# An antibody Fv against a CDGSH domain, round by round

The starting design is an antibody Fv whose heavy-chain loops sit against a putative CDGSH iron sulfur domain-containing protein from Deuterostomia, possibly one domain of a longer chain.

Target: MKICGSGKVNHKIDKHEAKVVTKIDIEDLGDVTAFCRCWQSAKFPLCDGTHNKHNKDCGDNVGPLLMNRRTDTS

Starting design: VH: EVQLVESGGGLVQPGGSLRLSCAASGFTSSFNFSHWVRQAPGKGLEWVASIFLYRGETSYADSVKGRFTISADTSKNTAYLQMNSLRAEDTAVYYCARSDLILISDFVIDFIHYWGQGTLVTVSS VL: DIQMTQSPSSLSASVGDRVTITCRASQSIDNRLAWYQQKPGKAPKLLIYSASNLQSGVPSRFSGSRSGTDFTLTISSLQPEDFATYYCQQSYSGTWTFGQGTKVEIK

In silico complex, binder last:
């Protein structure tokens, strides 16, 4: 699909919504996870690696948001 | 502890309907996938359907598309498989399954880790 | 759909043998392949995820590897509890597929 340079960021996620807002309870997160910032993940809002294909196809440098739970040191 | 318990299997005539249920416990997050995988007598495993519990996004094997519907009620921690227009070739043990999610490098993969014990569906005159 | 061709369909082996099972994908699936063990009357059990990662609690005699679209499950020294049917499964596409299975029997 030709999406490079179209001017849109979100090409496919919940296009019937006026605005796509993702709400996540912190308690639902594991110790480490990755969230989509390319808007093309099949597992949205999780990152599924589609940013790698997007970058290759479009010459871009998009990566996920990585979230880590800090480990106690006691 | 993770547990998956299927129910709803039984004998049904061709063209009939059945609804399978999968009660889950020990899971703490809706960021997960529920699956149905079936196994015909003496045959191999066949993936049937999946649902991403967080968004409700579904996917189906071509063999069941249009006839089966996967759904979930997250308040009851239960997934369902509605099976309509049943055929003899749908005869199988139906397993409910759940994924683990793992971060590999900078993206998430999911893979089936947790399985129920299965419920038998027999489609016969 | 991505076809997963598993071979052999069955094999006979003795305790202590090295056993190799292969699975070939009809297209590139990266490393998005899992291996399962299933004993009669039981649900499948995950052995290997992401082509080569050993699931917790699985004995180290099991290993997985990848060469292009060819994936291999190896049991380095077969034990009595390893006689079972083994399946590969791809999770690359939105429609998942299993190999046909390999039955490992006592010689």
């Amino acid at each position: 699909m030709k999406i490079c340079g179209s001017g849109k960021v979100n090409h496919k996620i919940d296009k019937h919504e006026a605005k796509v807002v993702t709400k996540i309870d912190i308690e639902d997160l594991g110790d480490v996870t990755a969230f989509c910032r390319c808007w093309q993940s099949a597992k949205f809002p999780l990152c599924d690696g589609t940013h790698n294909k997007h970058n290759k196809d479009c010459g871009d440098n998009v990566g996920p948001l990585l979230m880590n739970r800090r480990t106690d040191t006691s | 502890e993770v547990q998956l318990v299927e129910s709803g299997g039984g004998l049904v005539q061709p063209g009939g309907s059945l609804r399978l249920s999968c009660a889950a416990s020990g899971f703490t997050s809706s960021f997960n996938f529920s699956h149905w995988v079936r196994q015909a007598p003496g045959k191999g495993l066949e993936w049937v359907a999946s649902i991403f519990l967080y968004r409700g996004e579904t996917s189906y094997a071509d063999s069941v598309k249009g006839r089966f519907t996967i759904s979930a009620d997250t308040s009851k921690n239960t997934a369902y498989l509605q099976m309509n227009s049943l055929r003899a070739e749908d005869t199988a043990v139906y397993y409910c399954a759940r994924s683990d999610l793992i971060l590999i490098s900078d993206f998430v993969i999911d893979f089936i880790h947790y399985w129920g014990q299965g419920t038998l569906v027999t489609v016969s005159s | 759909d991505i076809q997963m061709t598993q071979s052999p369909s069955s094999l006979s082996a003795s305790v202590g043998d090295r056993v190799t099972i292969t699975c070939r994908a009809s297209q590139s699936i990266d490393n998005r392949l899992a291996w399962y063990q299933q004993k009669p009357g039981k649900a499948p059990k995950l052995l290997i995820y992401s082509a080569s990662n050993l699931q917790s609690g699985v004995p180290s005699r099991f290993s997985g590897s990848r060469s292009g679209t060819d994936f291999t499950l190896t049991i380095s020294s077969l034990q009595p509890e390893d006689f079972a049917t083994y399946y590969c499964q791809q999770s690359y596409s939105g429609t998942w597929t299993f190999g046909q299975g390999t039955k490992v029997e006592i010689k």

Binder residues carry H: for the heavy chain or L: for the light chain, and target residues have no prefix. Numbering runs sequentially along each chain, not by an antibody scheme.

All three heavy-chain CDRs meet a target loop running from Lys43 to Gly49. CDR-H1 also reaches Ile24 and Asp28, CDR-H2 reaches Asp14, and CDR-H3 extends to Val32, His51 and Pro64. Structures and outcomes alike are computed, not measured: each effect reflects how a predictive model rates the interface.

## CDR-H1 and CDR-H3

Round 1 tries H:p.Ser29Gly + H:p.Leu101Ile. H:Ser29 rests against Asp28 and hydrogen-bonds to its backbone, while H:Leu101 grazes Leu46. The pair ranks far worse than the start, and the model cannot place the antibody reliably. Glycine's flexibility or isoleucine's branching might disturb a loop, but the two cannot be separated.

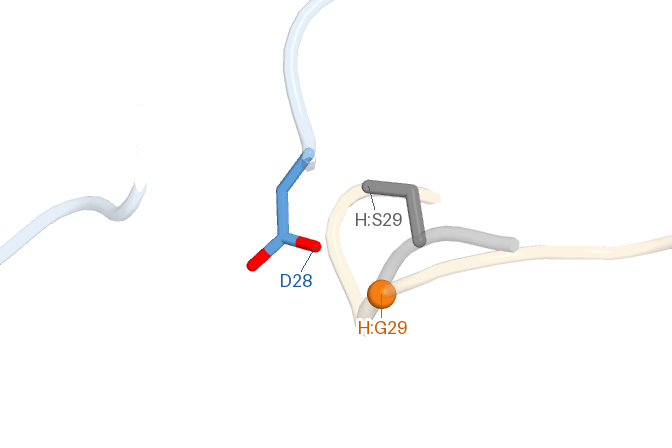
H:p.Ser29Gly beside Asp28, with the old side chain gray, the new one orange and target residues blue. Each close-up shows one of several predicted models, with close polar atoms joined by dashes; a bond that most other predictions lack is treated as absent in the text.

Round 2 makes H:p.Ser29Asn + H:p.Val108Tyr. The serine contacts Asp28, and H:Val108 hydrogen-bonds through its backbone to Lys43 and Cys47. Predicted affinity increases, and both changes are kept. H:Tyr108 retains the Cys47 bond, lies against Ala34 and Leu46, and hydrogen-bonds to the Ala34 backbone. H:Asn29 has no lasting contact, so the tyrosine's longer reach is the likelier benefit. Elsewhere, H:Leu101 and H:Asp110 settle against Lys43, while H:Phe31 leaves Ile24 and Phe35, and H:Phe52 leaves Leu46.

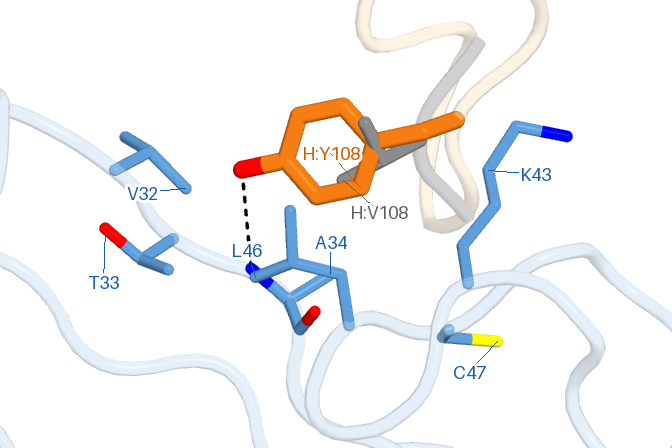
H:p.Val108Tyr among Ala34, Lys43, Leu46 and Cys47.

Round 3 brings H:p.Glu57Asp + H:p.Asp106Gly. H:Glu57 only brushes Ala42, whereas H:Asp106 leans on Pro64 and Leu66. This is inferior by the score to the best design so far. H:Asp57 falls short of the target, and H:Gly106 merely skims its neighbors. Losing the side chain at H:106 probably leaves that patch poorly covered.

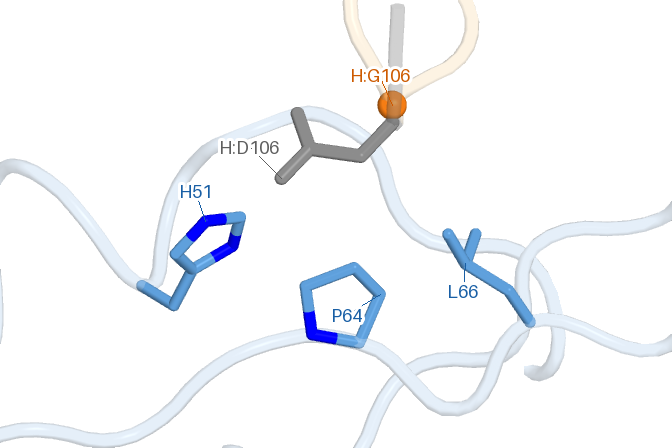
H:p.Asp106Gly near His51, Pro64 and Leu66.

## Around Lys43, Leu46 and Val32

In round 4, H:p.Phe31Ser + H:p.Phe52His replaces the rings that touch Leu46 and Lys43, respectively. Predicted affinity decreases sharply, and no dependable binding pose emerges. Both replacements are smaller and more polar, so they may fail to cover the leucine and the hydrocarbon stem of the lysine.

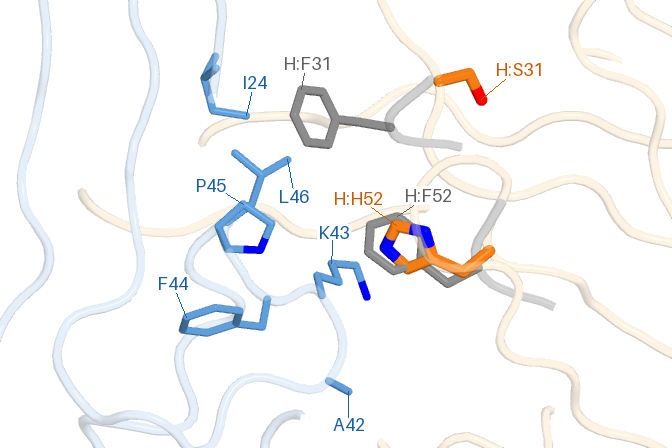
H:p.Phe31Ser and H:p.Phe52His around Lys43, Pro45 and Leu46.

Round 5 combines H:p.Phe33Tyr + L:p.Thr95Pro. H:Phe33 lies against Lys43, and L:Thr95 makes no steady contact with the target. The pair is predicted to be helpful and joins the best design so far. H:Tyr33 touches the same lysine, and L:Pro95 stays off the target, so contacts do not explain the gain. Proline may steady CDR-L3, where it is common in natural antibodies.

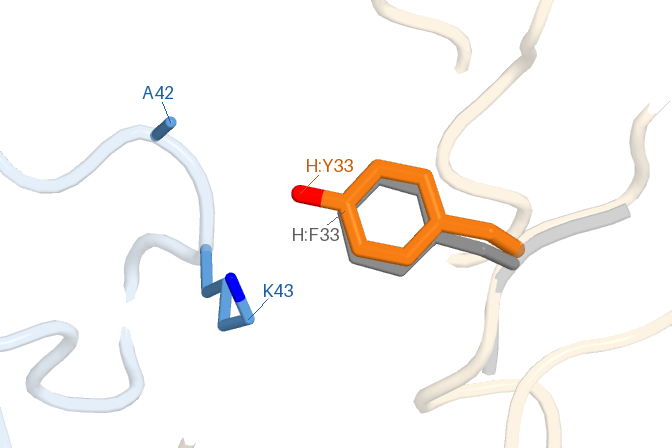
H:p.Phe33Tyr next to Ala42 and Lys43.

Round 6 tests H:p.Phe52Met + H:p.Leu103Trp, at positions that meet Lys43 and Val32. It ranks much worse, with the antibody's placement left uncertain. Methionine is hydrophobic but lacks a flat face to lay along the lysine, and tryptophan may be too bulky beside Val32. Either could be responsible.

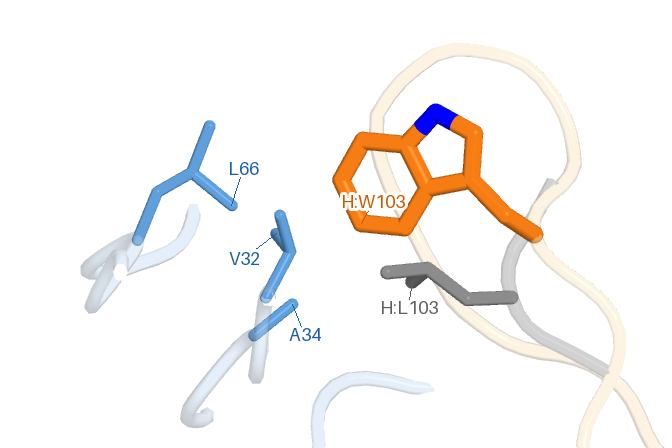
H:p.Leu103Trp near Val32, Ala34 and Leu66.

Round 7 introduces H:p.Phe31Lys + H:p.Tyr108Trp. H:Phe31 now covers Pro45 and Leu46, while H:Tyr108 sits on Ala34 and Leu46 and bonds to the Ala34 and Cys47 backbones. Predicted affinity decreases. H:Trp108 preserves those contacts and adds Thr33. H:Lys31 instead forms a salt bridge with Asp28, which H:Ser30 also reaches, and H:Leu101 loses Lys43. An exposed charge pair may be a poor trade for hydrophobic cover, though the tryptophan could share the cost.

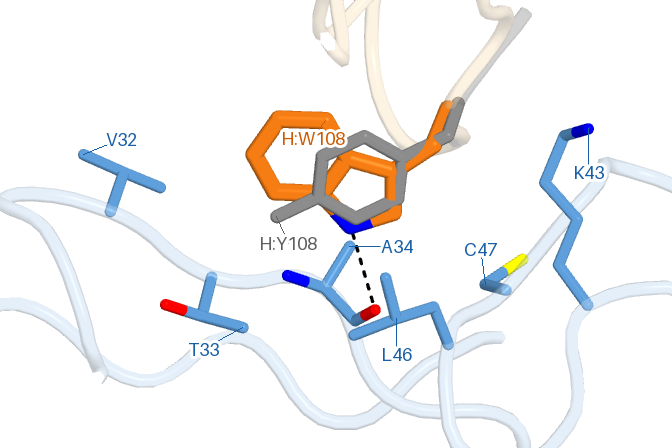
H:p.Tyr108Trp with Thr33, Ala34, Leu46 and Cys47.

Round 8 applies H:p.Tyr33Phe + L:p.Trp96Tyr. H:Tyr33 touches Lys43, and L:Trp96 has no regular partner on the target. The pair is predicted to be harmless, ranking about level, and is not adopted. The restored phenylalanine still meets Lys43, and L:Tyr96 remains out of contact. The hydroxyl at H:33 therefore seems dispensable, which points toward L:Pro95 as the source of round 5's gain, unless L:Tyr96 masks a loss.

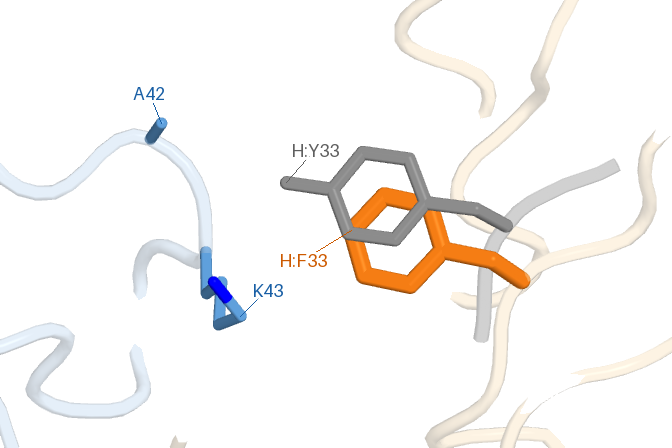
H:p.Tyr33Phe beside Ala42 and Lys43.

## CDR-H2 and the surface from Ile13 to Pro45

Round 9 makes H:p.Tyr54Ala + H:p.Ile109Ala. H:Tyr54 rests on Pro45, and H:Ile109 is just within reach of Lys43. The result is far inferior by the score. H:Ala109 still grazes the lysine, but H:Ala54 loses touch with the target, and H:Arg55 exchanges its Ile13 contact for a bond to the Phe44 backbone. Aromatic rings pair well with proline, making that loss the likelier cause, although H:Ile109 might also support its own loop.

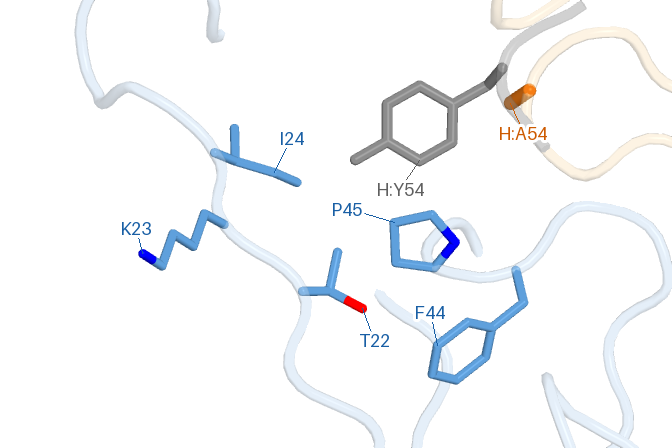
H:p.Tyr54Ala near Thr22, Lys23, Ile24 and Pro45.

Round 10 pairs H:p.Tyr54Thr + H:p.Tyr108Arg, replacing the ring on Pro45 and the ring on Ala34 and Leu46. Predicted affinity decreases steeply, and the model finds no convincing arrangement. Threonine is probably too short to cover the proline, while arginine would bring charge to a nonpolar patch near the positive Lys43.

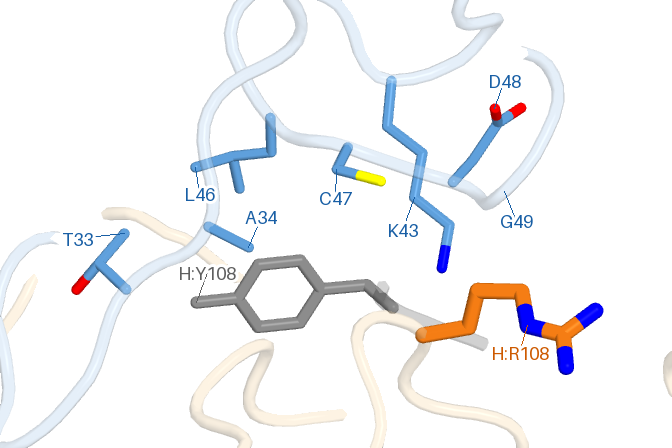
H:p.Tyr108Arg with Ala34, Lys43, Leu46 and Cys47.

Round 11 tries H:p.Arg55Gln + H:p.Leu103Pro + L:p.Arg32Asn. H:Arg55 lies along Ile13 and Phe44 and forms a salt bridge with Asp14. H:Leu103 touches Val32, and L:Arg32 hydrogen-bonds to the Asp48 backbone. The trio is predicted to be very harmful, and its pose is unresolved. Glutamine cannot supply the charge pair, asparagine has less reach, and proline may distort CDR-H3, so no single cause stands out.

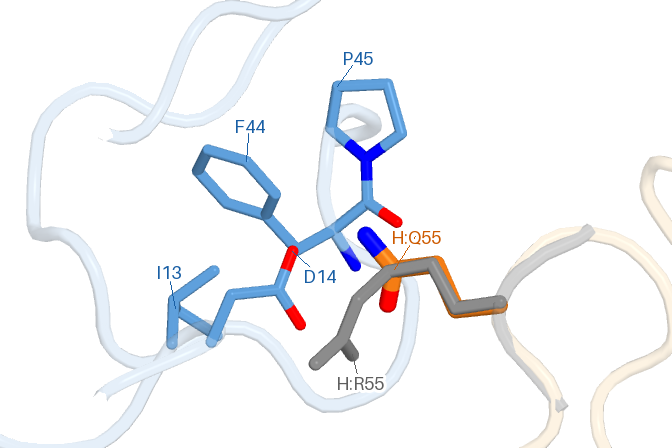
H:p.Arg55Gln, laid onto the earlier design's pose, with Ile13, Asp14 and Phe44.

Round 12 uses H:p.Phe31Leu + H:p.Arg55Asn + H:p.Ile109Leu. The outgoing residues cover Pro45 and Leu46, pair with Asp14, and brush Lys43, respectively. This ranks far worse, without a trustworthy model of the complex. The short, neutral asparagine would give up the salt bridge, and leucine may cover less of the target than phenylalanine does.

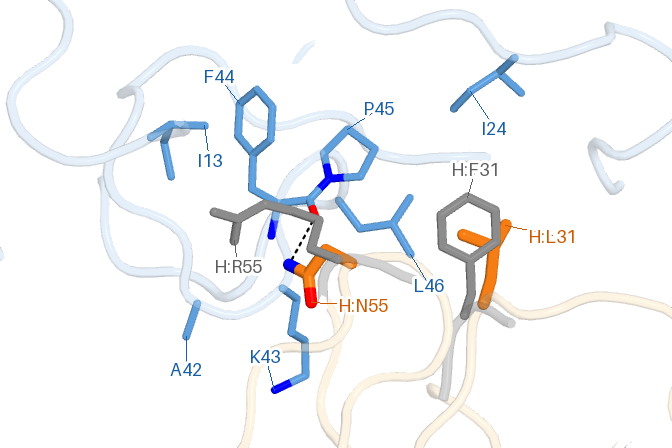
H:p.Phe31Leu and H:p.Arg55Asn near Ile13, Phe44, Pro45 and Leu46.

## The loop from Lys43 to Gly49

Round 13 makes H:p.Phe52Gln + H:p.Asp110Tyr. Both old residues touch Lys43, and the aspartate also forms a salt bridge with it. Predicted affinity decreases greatly. H:Gln52 hydrogen-bonds to the backbones of Lys43 and Phe44 but no longer presses against the lysine. H:Tyr110 keeps contact without the charge pair, and H:Leu101 slips away. The new bonds apparently cannot repay the lost ring and salt bridge.

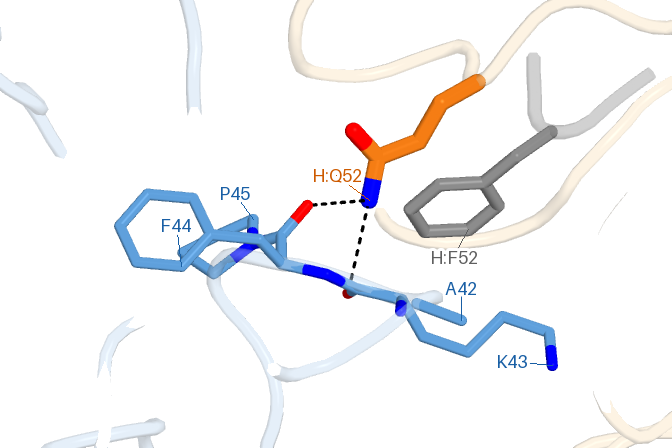
H:p.Phe52Gln facing Ala42, Lys43, Phe44 and Pro45.

Round 14 combines H:p.Arg55Lys + H:p.Glu57Gln + H:p.Tyr108Ser. H:Arg55 spans Ile13, Asp14 and Phe44, H:Glu57 skims Ala42, and H:Tyr108 engages Ala34, Leu46 and Cys47. The variant is much inferior by the score and has no reliable pose. Serine would leave the tyrosine's space largely empty. Lysine keeps the charge but lacks arginine's broad, flat tip, which may also matter.

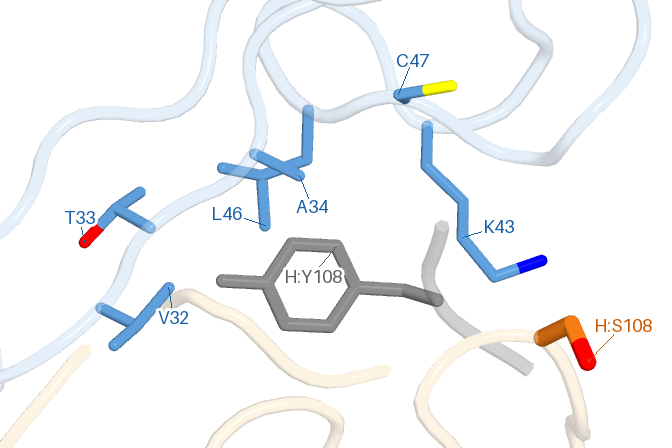
H:p.Tyr108Ser, laid onto the earlier design's pose, with Ala34, Leu46 and Cys47.

Round 15 brings H:p.Phe52Tyr + H:p.Leu101Phe + H:p.Phe107Tyr. The first two positions touch Lys43, and H:Phe107 lies across Cys47, Asp48 and Gly49. Predicted affinity increases, and all three changes are carried forward. H:Tyr52 stays against Lys43 and adds a hydrogen bond to its backbone, while H:Phe101 and H:Tyr107 keep their predecessors' partners. H:Phe31 gains a backbone hydrogen bond to Lys43 as H:Tyr33 loses contact. Enclosing the lysine with rings while adding hydrogen bonds is a plausible benefit, but no change is isolated.

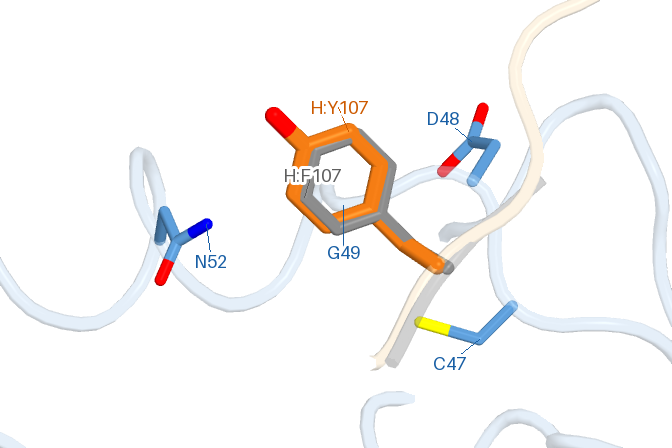
H:p.Phe107Tyr over Cys47, Asp48 and Gly49, with Asn52 nearby.

Round 16 tests H:p.Tyr52Ile + H:p.Tyr108Trp + H:p.Asp110Glu. All three old residues touch Lys43, with H:Tyr52 bonding to its backbone and H:Asp110 pairing with its charge. H:Tyr108 also holds Ala34, Leu46 and Cys47. The combination ranks far worse. H:Glu110 keeps the salt bridge, but H:Ile52 loses the target and H:Trp108 trades Lys43 for Thr33. H:Phe31 also loses Pro45 and its Lys43 bond. A looser fit around the lysine is the likely problem.

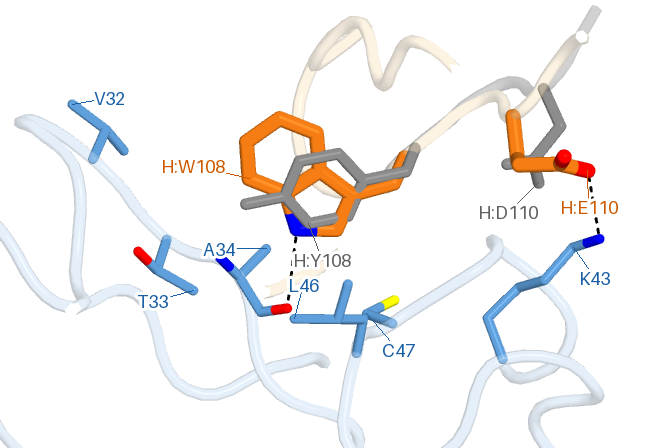
H:p.Tyr108Trp and H:p.Asp110Glu with Thr33, Ala34, Lys43 and Leu46.

## What this target wants

The overall best is the round 15 design, which ranks far better than the start and has a confidently predicted interface. It carries H:p.Ser29Asn + H:p.Phe33Tyr + H:p.Phe52Tyr + H:p.Leu101Phe + H:p.Phe107Tyr + H:p.Val108Tyr + L:p.Thr95Pro.

Final design: VH: EVQLVESGGGLVQPGGSLRLSCAASGFTNSFNYSHWVRQAPGKGLEWVASIYLYRGETSYADSVKGRFTISADTSKNTAYLQMNSLRAEDTAVYYCARSDFILISDYYIDFIHYWGQGTLVTVSS VL: DIQMTQSPSSLSASVGDRVTITCRASQSIDNRLAWYQQKPGKAPKLLIYSASNLQSGVPSRFSGSRSGTDFTLTISSLQPEDFATYYCQQSYSGPWTFGQGTKVEIK

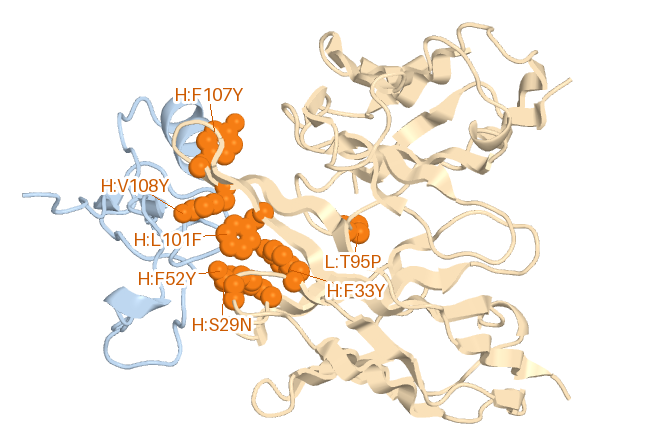
The final complex, with the target pale blue, the binder pale orange and side chains that differ from the start as orange spheres.

The predictions favor surrounding Lys43 with aromatic rings and a negative charge: H:Tyr52 on its side chain and backbone, H:Phe101 alongside, and H:Asp110 as its salt-bridge partner. They favor rings along the rest of that loop too, with H:Phe31 on Pro45 and Leu46, H:Tyr54 on Pro45, and H:Tyr107 across Cys47 to Gly49. H:Tyr108 links the loop to Ala34 through packing and backbone hydrogen bonds.

At the edges, the preferred design keeps H:Arg55 at Asp14, H:Leu103 on Val32, H:Asp106 on Pro64 and L:Arg32 at the Asp48 backbone. L:Pro95 may help indirectly.

Because changes came in groups, single-position preferences remain inferences. Still, the predictions argue against nonaromatic residues at H:31 and H:54, anything tried at H:52 other than phenylalanine or tyrosine, and replacing H:Arg55 or H:Tyr108, even with a close relative. Extra polar contacts do not appear to compensate for losing a well-placed ring.